Nanobody substitutions at the surface of Helicobacter pylori MsrB

The surface covered by this nanobody is a patch of largely hydrophobic strand residues, bordered by loops and a lysine-bearing helix. It belongs to the MsrB domain of the Helicobacter pylori peptide methionine sulfoxide reductase MsrA/MsrB. All structures and outcomes here were computed, and none was checked by experiment.

Target sequence: DEVLKKKLTKLQYEVTQNKHTEKPFENEYYNKEEEGIYVDITTGEPLFSSADKYDSGCGWPSFSKPINKDVVKYEDDESLNRKRIEVLSRIGKAHLGHVFNDGPKELGGLRYCINSAALRFIPL

Starting nanobody: EVQLLESGGGLVQPGGSLRLSCAASGFTEGPYFMSWVRQAPGKGPEWVSGIFEPTGYPYYARSVEGRFTISRDNSKNTLYLQMNSLRAEDTAVYYCAKLEADLSGSSPRFSVHRGQGTLVTVSS

Co-folded model of the target and the binder:
């Protein structure tokens, strides 16, 4: 944890370790369209692919699924007087964002709404 | 110095199979993601498949799932892509790529290494 404080920007640290949510439409990747992969900023583990990214209009990068089902885990989140499902990276245990069931039906119906500060984009 | 050398491409009929190889050398000690990326004529690069070294988990793009199998021979430091049930749309130059993460310094650093590619043509 002290190592992460030294390695991460304050925003990256607060998002991944303290569950801070970035501002909508004011984050690095919400409108990024370049092809590549998004890795966990804390471990380098691939989490999402640009092929699964789509424009949901929500103000954060949105994905229809993780790059592999085993790279994320889920926890109930009842903050803000509503039920949401938190998404965390499995290895790094970093807070990523939330998943909702209002995604495109043809892509499986899920919308992973992810903080840009938890990710690093790598063009491949 | 990382060096990646792809081989195994060629001409094959629809429905056929090919096995690609990527000989890798010049390792660093950090976590890494070995992947296959393809580029069809006139199109941008498309991520196809990968393995994250710390876990050994295979990853597949939706377009190839069930048809392609990625594997690695640890003793030879060689990555393989077994491609079955090939289709015309699989025609592309296939590149082996290595994403390395250096998490030892004062900030996370990520680098990508890519080989010269091997041509796969699927045609009657």
């Amino acid at each position: 944890d002290e190592v992460l404080k030294k390695k991460l920007t304050k925003l990256q640290y607060e998002v991944t370790q303290n569950k801070h949510t970035e501002k909508p439409f004011e984050n690095e990747y919400y409108n990024k369209e370049e092809e590549g992969i998004y890795v966990d900023i804390t471990t380098g583990e691939p989490l999402f692919s640009s092929a699964d990214k789509y424009d949901s209009g929500c103000g954060w990068p949105s994905f229809s699924k993780p790059i592999n089902k085993d790279v994320v885990k889920y926890e109930d989140d009842e903050s803000l007087n509503r039920k949401r499902i938190e998404v965390l990276s499995r290895i790094g245990k970093a807070h990523l964002g939330h998943v909702f069931n209002d995604g495109p039906k043809e892509l499986g119906g899920l919308r992973y709404c992810i903080n840009s500060a938890a990710l690093r984009f790598i063009p491949l | 110095e990382v060096q990646l050398l792809e081989s195994g491409g060629g001409l094959v009929q629809p429905g056929g199979s090919l096995r690609l190889s990527c000989a890798a050398s010049g390792f660093t000690e950090g976590p890494y993601f070995m992947s296959w990326v393809r580029q069809a004529p006139g199109k941008g690069p498309e991520w196809v498949s990968g393995i994250f070294e710390p876990t050994g988990y295979p990853y597949y793009a939706r377009s190839v799932e069930g048809r392609f199998t990625i594997s690695r021979d640890n003793s030879k430091n060689t990555l393989y892509l077994q491609m079955n049930s090939l289709r015309a749309e699989d025609t592309a130059v296939y590149y082996c790529a290595k994403l390395e993460a250096d998490l030892s310094g004062s900030s996370p650093r990520f680098s990508v290494h890519r080989g010269q590619g091997t041509l796969v043509t699927v045609s009657s």

Numbering runs sequentially along each chain, without an antibody scheme. Each variant was built on the best design so far, called the reference, and compared with it.

1. The first variant changed glutamate 29 to phenylalanine in CDR1, tyrosine 57 to threonine in CDR2 and leucine 103 to phenylalanine in CDR3. Glu29 had no stable contact, Tyr57 lay against target Asp70, and Leu103 touched target Thr43 and made a backbone hydrogen bond to Lys7. The reference was predicted to remain the better binder. Phe103 added target Thr42, Thr57 grazed Arg90 and Phe29 found no partner. Binder Pro58 lost its backbone bond to target Asn68, but this variant alone could not assign blame.

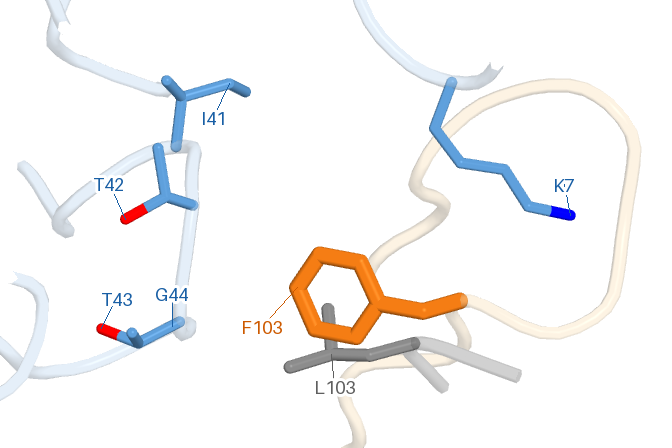
Leucine 103 to phenylalanine near target Lys7, Thr42 and Thr43, with the old side chain gray, the new one orange and target residues blue. In every panel, a dashed line is a polar contact in that particular model; the text goes by what most predictions agree on, which may be fewer bonds.

2. Phenylalanine 110 to leucine altered a CDR3 residue nestled among target Val39, Ile41, Gly44, Arg120 and Ile122. Predicted binding held steady, and the reference stayed. The pose shifted, placing Leu110 against target Pro123 and binder Trp47 against target Ile37. New contacts may have offset the loss of the ring.

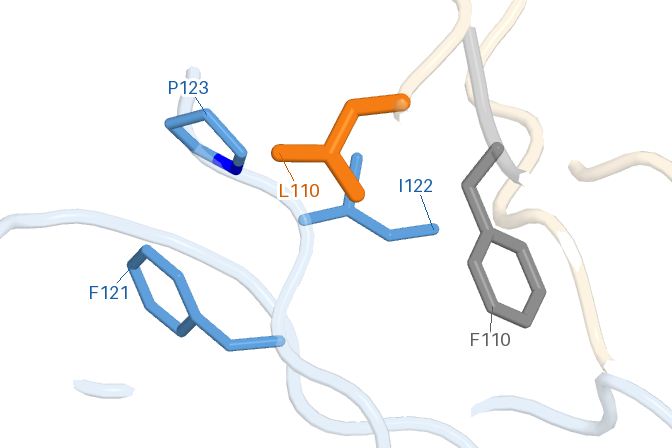
Phenylalanine 110 to leucine near target Ile122 and Pro123, with the old binder laid onto the new pose.

3. Phenylalanine 52 to asparagine in CDR2 came with valine 112 to isoleucine in CDR3. Phe52 had covered target Gly44, Glu45, Pro46 and Ile91, while Val112 touched Leu124. The computed verdict was impaired binding, so both were dropped. Asn52 only brushed target Arg90 and Ile91, and Ile112 met Ile122. A small amide probably replaced the broad ring poorly, though neither substitution was tested alone.

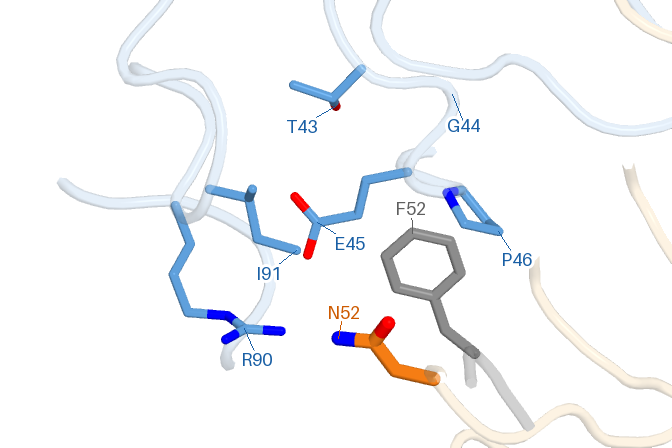
Phenylalanine 52 to asparagine beside target Gly44, Glu45, Pro46 and Ile91.

4. Tyrosine 57 to threonine and leucine 103 to phenylalanine were tried as a pair, replacing the side chains on target Asp70 and Thr43. This variant was predicted to bind more avidly and became the reference. Phe103 spanned target Thr42 and Thr43, plausibly covering that loop better, while Thr57 made only light contact. Binder Tyr59 and Gly105 gained hydrogen bonds to target Arg90 and Lys7, respectively. The comparison implicated Phe29 in the first variant's loss, for reasons its lack of contacts left unclear.

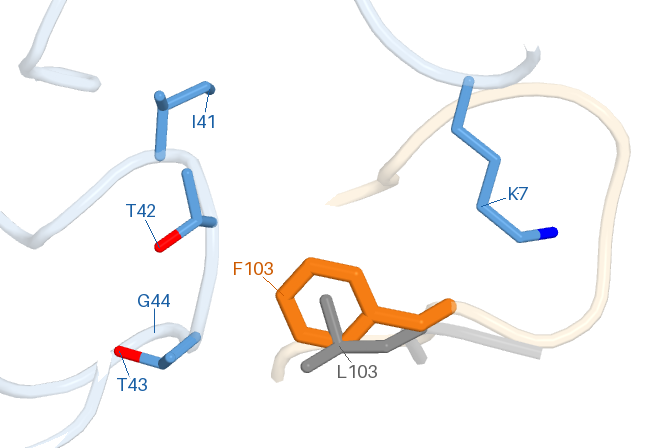
Leucine 103 to phenylalanine beside target Lys7, Thr42 and Thr43.

5. Proline 58 to isoleucine replaced a CDR2 residue that skimmed target Asn68. Modelled binding was flat, and the substitution was set aside. Ile58 formed a backbone hydrogen bond to that asparagine, while binder Thr57 took over from Tyr59 in bonding to target Arg90. The rearrangement apparently brought little net benefit.

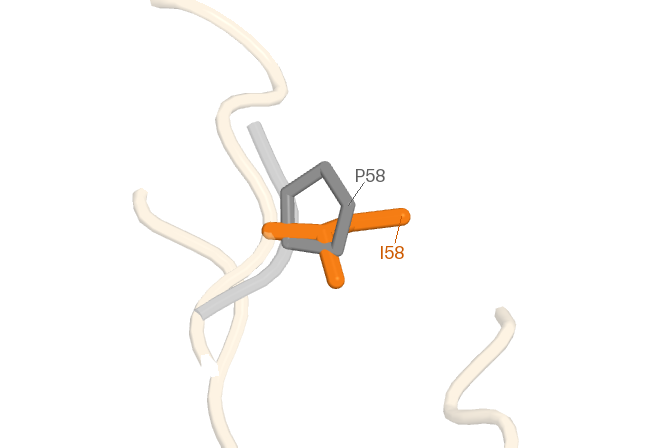
Proline 58 to isoleucine, with no target residue close enough to draw.

6. In CDR3, serine 106 to tyrosine accompanied phenylalanine 110 to tyrosine. Ser106 had grazed target Lys6 and Lys7, and Phe110 sat against Val39, Ile41, Arg120 and Ile122. The reference was predicted to remain the better binder by far. Tyr106 stayed peripheral, Tyr110 hydrogen-bonded to the backbone of target Ile41, and binder contacts with target Pro46, Ile67 and Leu124 were lost. Accommodating the hydroxyl at 110 may have disturbed the wider fit, although Tyr106 could have contributed.

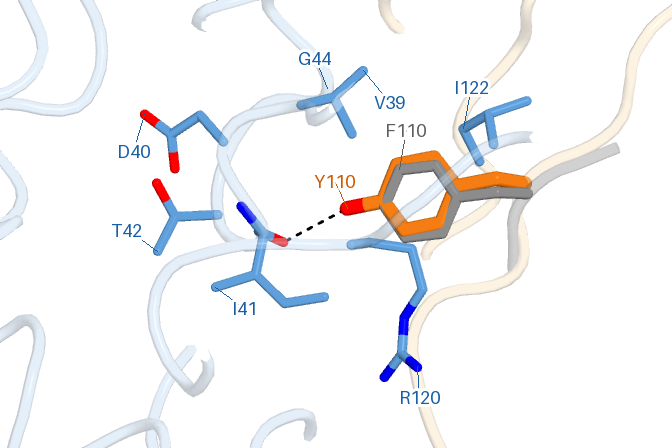
Phenylalanine 110 to tyrosine among target Val39, Ile41, Arg120 and Ile122.

7. This variant combined proline 58 to isoleucine, serine 106 to proline and serine 107 to arginine. Pro58 had lightly touched target Asn68, and both CDR3 serines brushed Lys7. Computed binding was level, leaving the reference in place. Arg107 hydrogen-bonded to the backbone of target Lys6, Lys7 and Leu8, and Ile58 bonded to Asn68. The cost of desolvating and ordering an arginine may have cancelled the benefit.

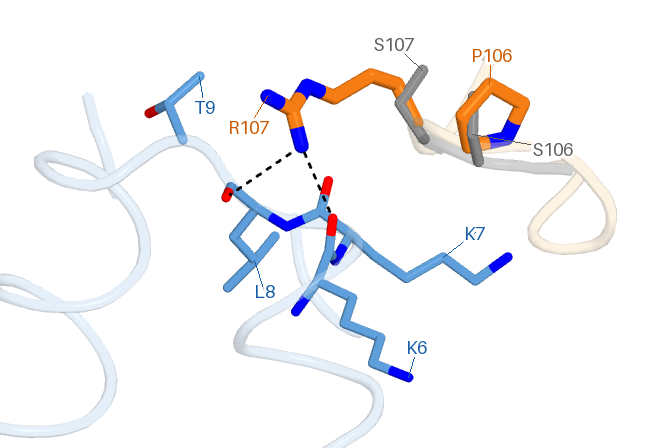
Serine 107 to arginine and serine 106 to proline beside target Lys6, Lys7 and Leu8.

8. Proline 58 to isoleucine and serine 106 to proline were next joined by valine 112 to leucine. All had made only glancing contacts, Val112 with target Ile122 and Pro123. The predicted verdict was a slight improvement, and all three were kept. Leu112 reached target Leu124, Ile58 bonded to Asn68, and Pro106 stayed peripheral. Leucine's longer reach was a plausible cause, but it was not isolated.

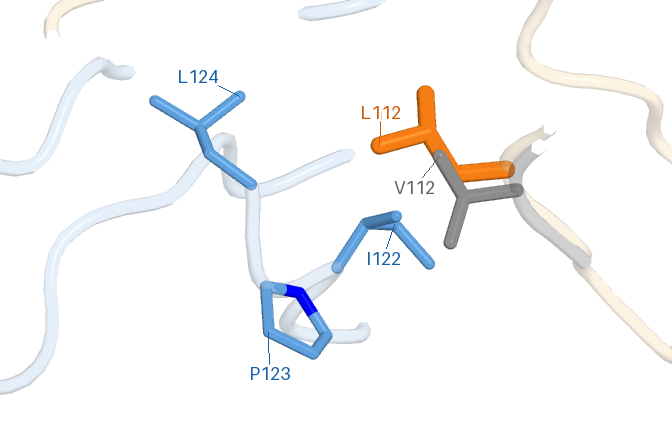
Valine 112 to leucine near target Ile122, Pro123 and Leu124.

9. Glutamate 29 to phenylalanine and serine 107 to arginine came with glutamate 53 to proline in CDR2. Neither glutamate had a lasting contact, and Ser107 skimmed target Lys7. The variant was expected to bind more avidly and became the reference. Arg107 bonded to the backbone of target Lys6 and Lys7, while Phe29 and Pro53 had no steady partners. Binder Phe52 traded target Gly44, Glu45 and Ile91 for Ile67, and binder Thr55 bonded to target Arg90. Proline may have reshaped CDR2, but the gain belonged to the set.

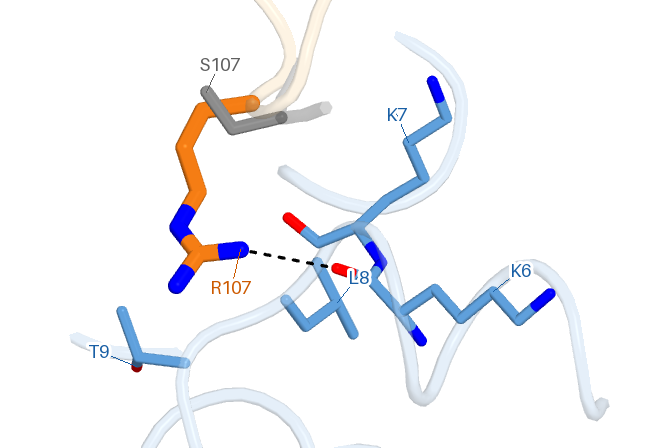
Serine 107 to arginine alongside target Lys6 through Thr9.

10. Isoleucine 58 to leucine was combined with phenylalanine 103 to tyrosine and phenylalanine 110 to tyrosine. Ile58 had bonded to target Asn68, Phe103 covered Thr42 and Thr43, and Phe110 occupied the patch around Val39. Predicted binding fell sharply, and the variant was discarded. Leu58 kept its bond, but Tyr103 lost both target threonines and its backbone bond to Lys7. Tyr110 left target Ile41 and bonded to the Gly44 backbone. Either hydroxyl may have displaced its ring.

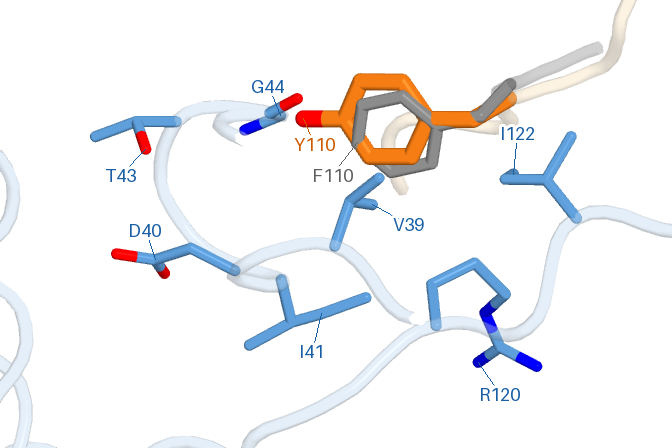
Phenylalanine 110 to tyrosine near target Val39, Gly44, Arg120 and Ile122.

11. The substitutions here were phenylalanine 52 to tyrosine, arginine 107 to glutamate and leucine 112 to valine. On the target, Phe52 had touched Pro46 and Ile67, Arg107 bonded to Lys6 and Lys7, and Leu112 bridged Ile37 and Leu124. The reference remained much the better predicted binder. Tyr52 moved to target Thr43 and Ile91, Glu107 lost the backbone bonds, and Val112 reached only Ile122. Glutamate cannot donate hydrogen bonds as arginine does, but the altered hydrophobic packing could have mattered more.

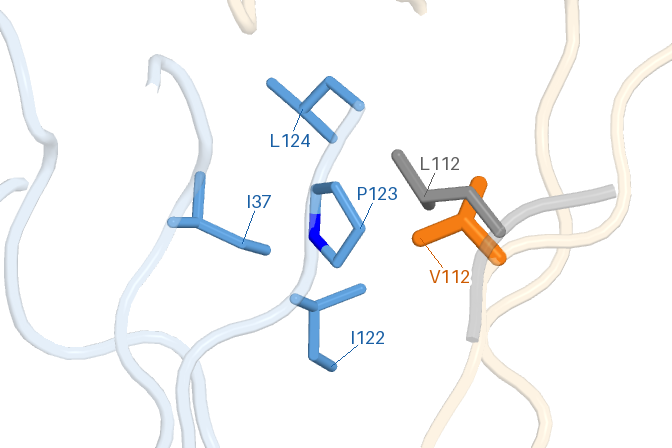
Leucine 112 to valine near target Ile37, Ile122 and Leu124.

12. Phenylalanine 33 to alanine removed a CDR1 ring that rested on target Pro46. Predicted binding was slightly higher, and Ala33 was carried forward. It made no stable contact and nothing was gained elsewhere, so the contacts did not explain the result.

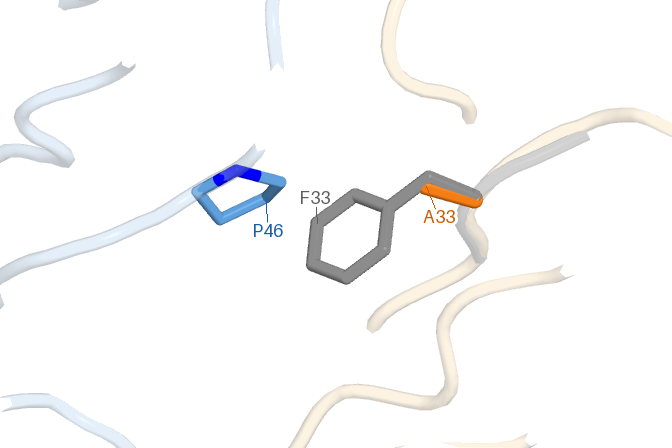
Phenylalanine 33 to alanine beside target Pro46.

13. Threonine 57 to tyrosine came with serine 104 to aspartate and arginine 107 to serine, both in CDR3. On the target, Thr57 had touched Asn68 and bonded to Arg90, Ser104 grazed Lys7, and Arg107 engaged Lys6 and Thr9. The modelled verdict was severe impairment, and none was kept. Tyr57 lay against target Val71 and Arg90 without the hydrogen bond, Asp104 had no steady partner, and Ser107 bonded to Gln12 and Arg120. Framework contacts with target Ser49, Ile67 and Leu124 were lost, suggesting a broader disturbance.

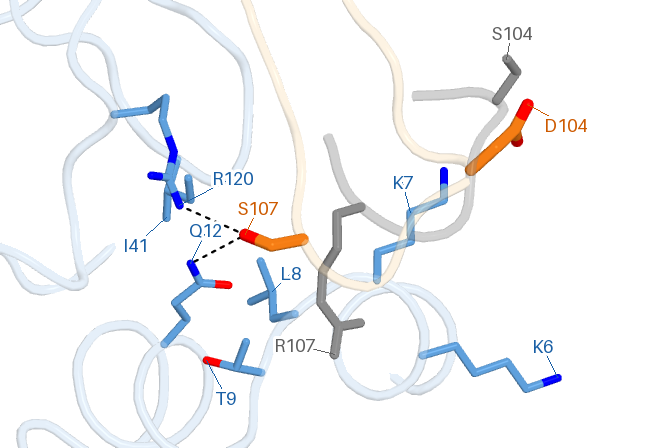
Arginine 107 to serine and serine 104 to aspartate near target Lys7, Gln12 and Arg120.

14. Leucine 99 to phenylalanine enlarged a CDR3 residue lying between target Pro46 and Ile122. The variant was predicted to bind far less avidly, so leucine stayed. Phe99 kept target Pro46 but exchanged Ile122 for Ile37, and binder Tyr59 lost its hold on target Ser49. The ring was probably too bulky to fit without moving its neighbours.

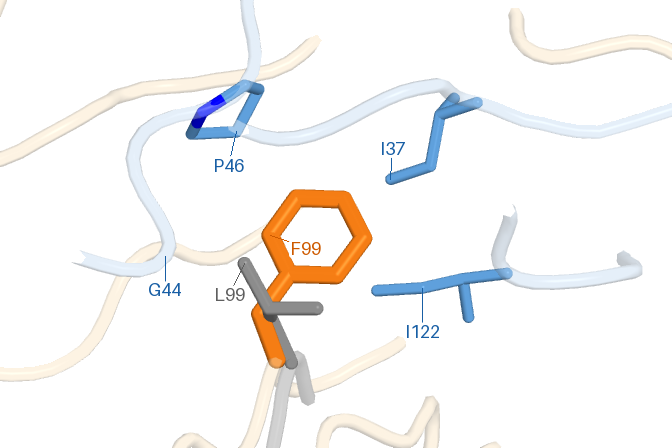
Leucine 99 to phenylalanine among target Ile37, Pro46 and Ile122.

15. Threonine 55 to tryptophan and threonine 57 to serine altered CDR2 residues that both hydrogen-bonded to target Arg90. Computed binding was flat, and the threonines remained. Ser57 preserved its bond, while Trp55 lay against target Arg90 and Ile91. Added packing may have balanced the lost polar contact.

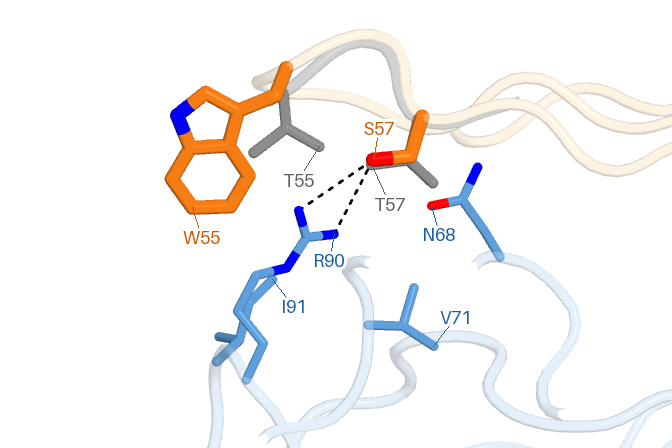
Threonine 57 to serine and threonine 55 to tryptophan near target Asn68, Arg90 and Ile91.

16. Phenylalanine 110 to isoleucine replaced the ring contacting target Val39, Gly44, Arg120 and Ile122. The reference was predicted to bind far better and was retained. No reliable pose emerged for the variant. Isoleucine's branching near the backbone may suit this site poorly, since leucine had been tolerated, albeit in the starting design and with a shifted pose.

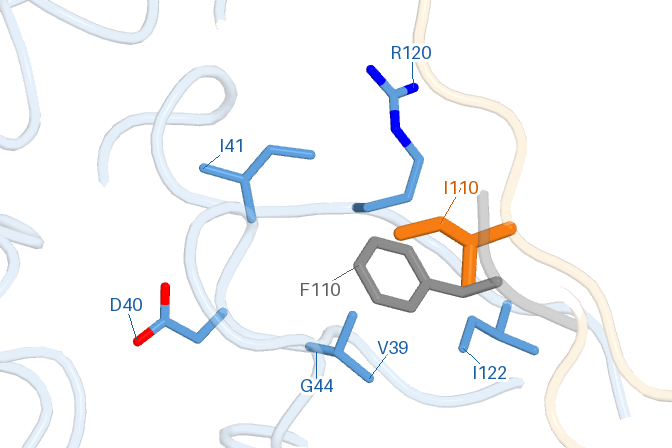
Phenylalanine 110 to isoleucine with target Val39, Gly44, Arg120 and Ile122.

17. Arginine 107 to alanine removed a side chain that bonded to the backbone of target Lys6 and touched Thr9. Predicted binding was steady, and the reference stood. Ala107 only brushed target Lys7, and binder Arg62 lost its contacts with target Asp52, Ser64 and Lys65. These mostly polar interactions apparently contributed little overall.

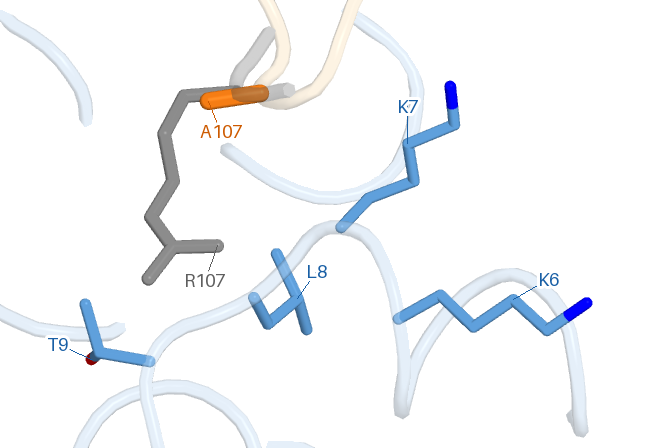
Arginine 107 to alanine beside target Lys6, Lys7 and Thr9.

18. Phenylalanine 103 to leucine, proline 106 to aspartate and leucine 112 to valine were made together. On the target, Phe103 had covered Thr42 and Thr43, Pro106 skimmed Lys6 and Lys7, and Leu112 touched Ile37 and Leu124. The computed verdict was impairment, so the set was dropped. Leu103 kept its backbone bond but lost the threonines, Val112 met only target Ile122, and Asp106 formed no salt bridge with the lysines. Reduced hydrophobic coverage was a likely cause.

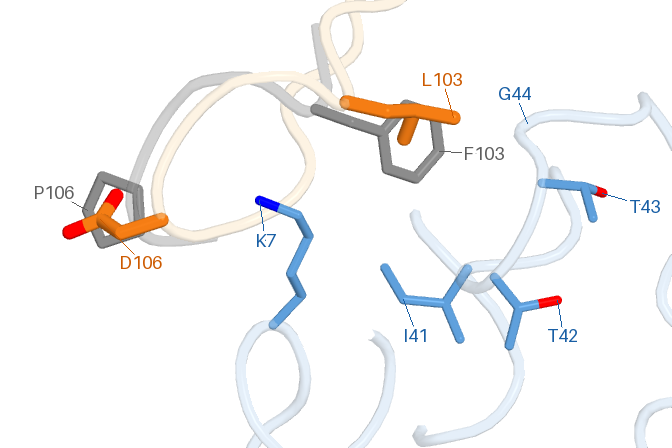
Phenylalanine 103 to leucine and proline 106 to aspartate near target Lys7, Thr42 and Thr43.

19. Phenylalanine 110 to asparagine put an amide in place of the ring on target Val39, Gly44, Arg120 and Ile122. The variant was expected to bind far less avidly and was rejected. Asn110 had no stable contact, and the nanobody adopted a different pose. A short polar side chain probably could not anchor it on this largely nonpolar patch.

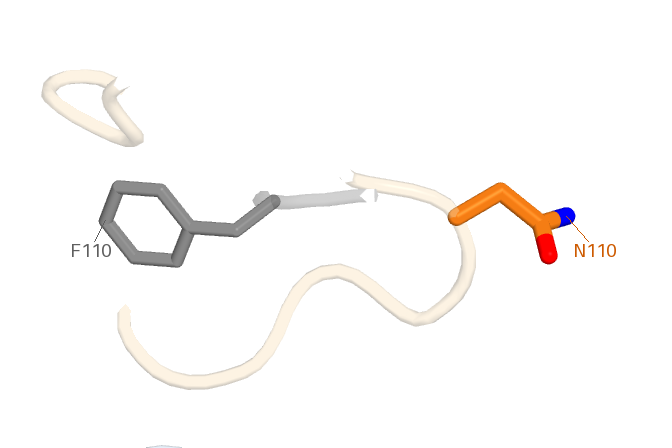
Phenylalanine 110 to asparagine, with the old binder laid onto the new pose and no target residue close enough to draw.

The best design overall was variant 12, which had a confidently modelled interface and was predicted to bind far better than the start. Its new residues were Phe29, Ala33, Pro53, Thr57, Ile58, Phe103, Pro106, Arg107 and Leu112.

Final nanobody: EVQLLESGGGLVQPGGSLRLSCAASGFTFGPYAMSWVRQAPGKGPEWVSGIFPPTGTIYYARSVEGRFTISRDNSKNTLYLQMNSLRAEDTAVYYCAKLEADFSGPRPRFSLHRGQGTLVTVSS

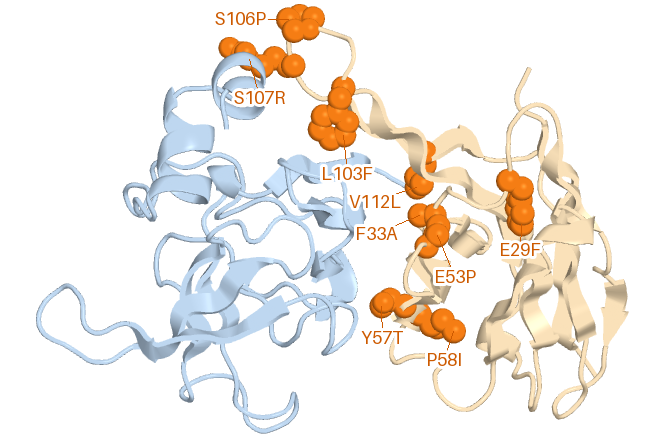
The final complex, with the target pale blue, the binder pale orange and side chains that differ from the start as orange spheres.

For this target, the predictions favor closely fitted hydrophobic side chains in CDR3. That means Phe110 against target Val39, Gly44, Arg120 and Ile122, and Leu99 between target Pro46 and Ile122. Combined substitutions also support Phe103 over target Thr42 and Thr43, and Leu112 reaching target Ile37 and Leu124. Binder Trp47, Phe52 and Tyr59 add aromatic cover around target Ile67, while a small hydroxyl residue at binder position 57 suits target Arg90. Binder position 33 needs no ring, and positions 55, 58 and 107 allow some variation.

The predictions argue against phenylalanine at binder position 99 and against isoleucine or asparagine at 110. With less certainty, because they came in combinations, they also disfavor tyrosine at 52, 103 or 110, asparagine at 52 and a return to valine at 112. Extra hydrogen bonds did not reliably improve predicted binding, so the modelled results favor preserving the hydrophobic fit first.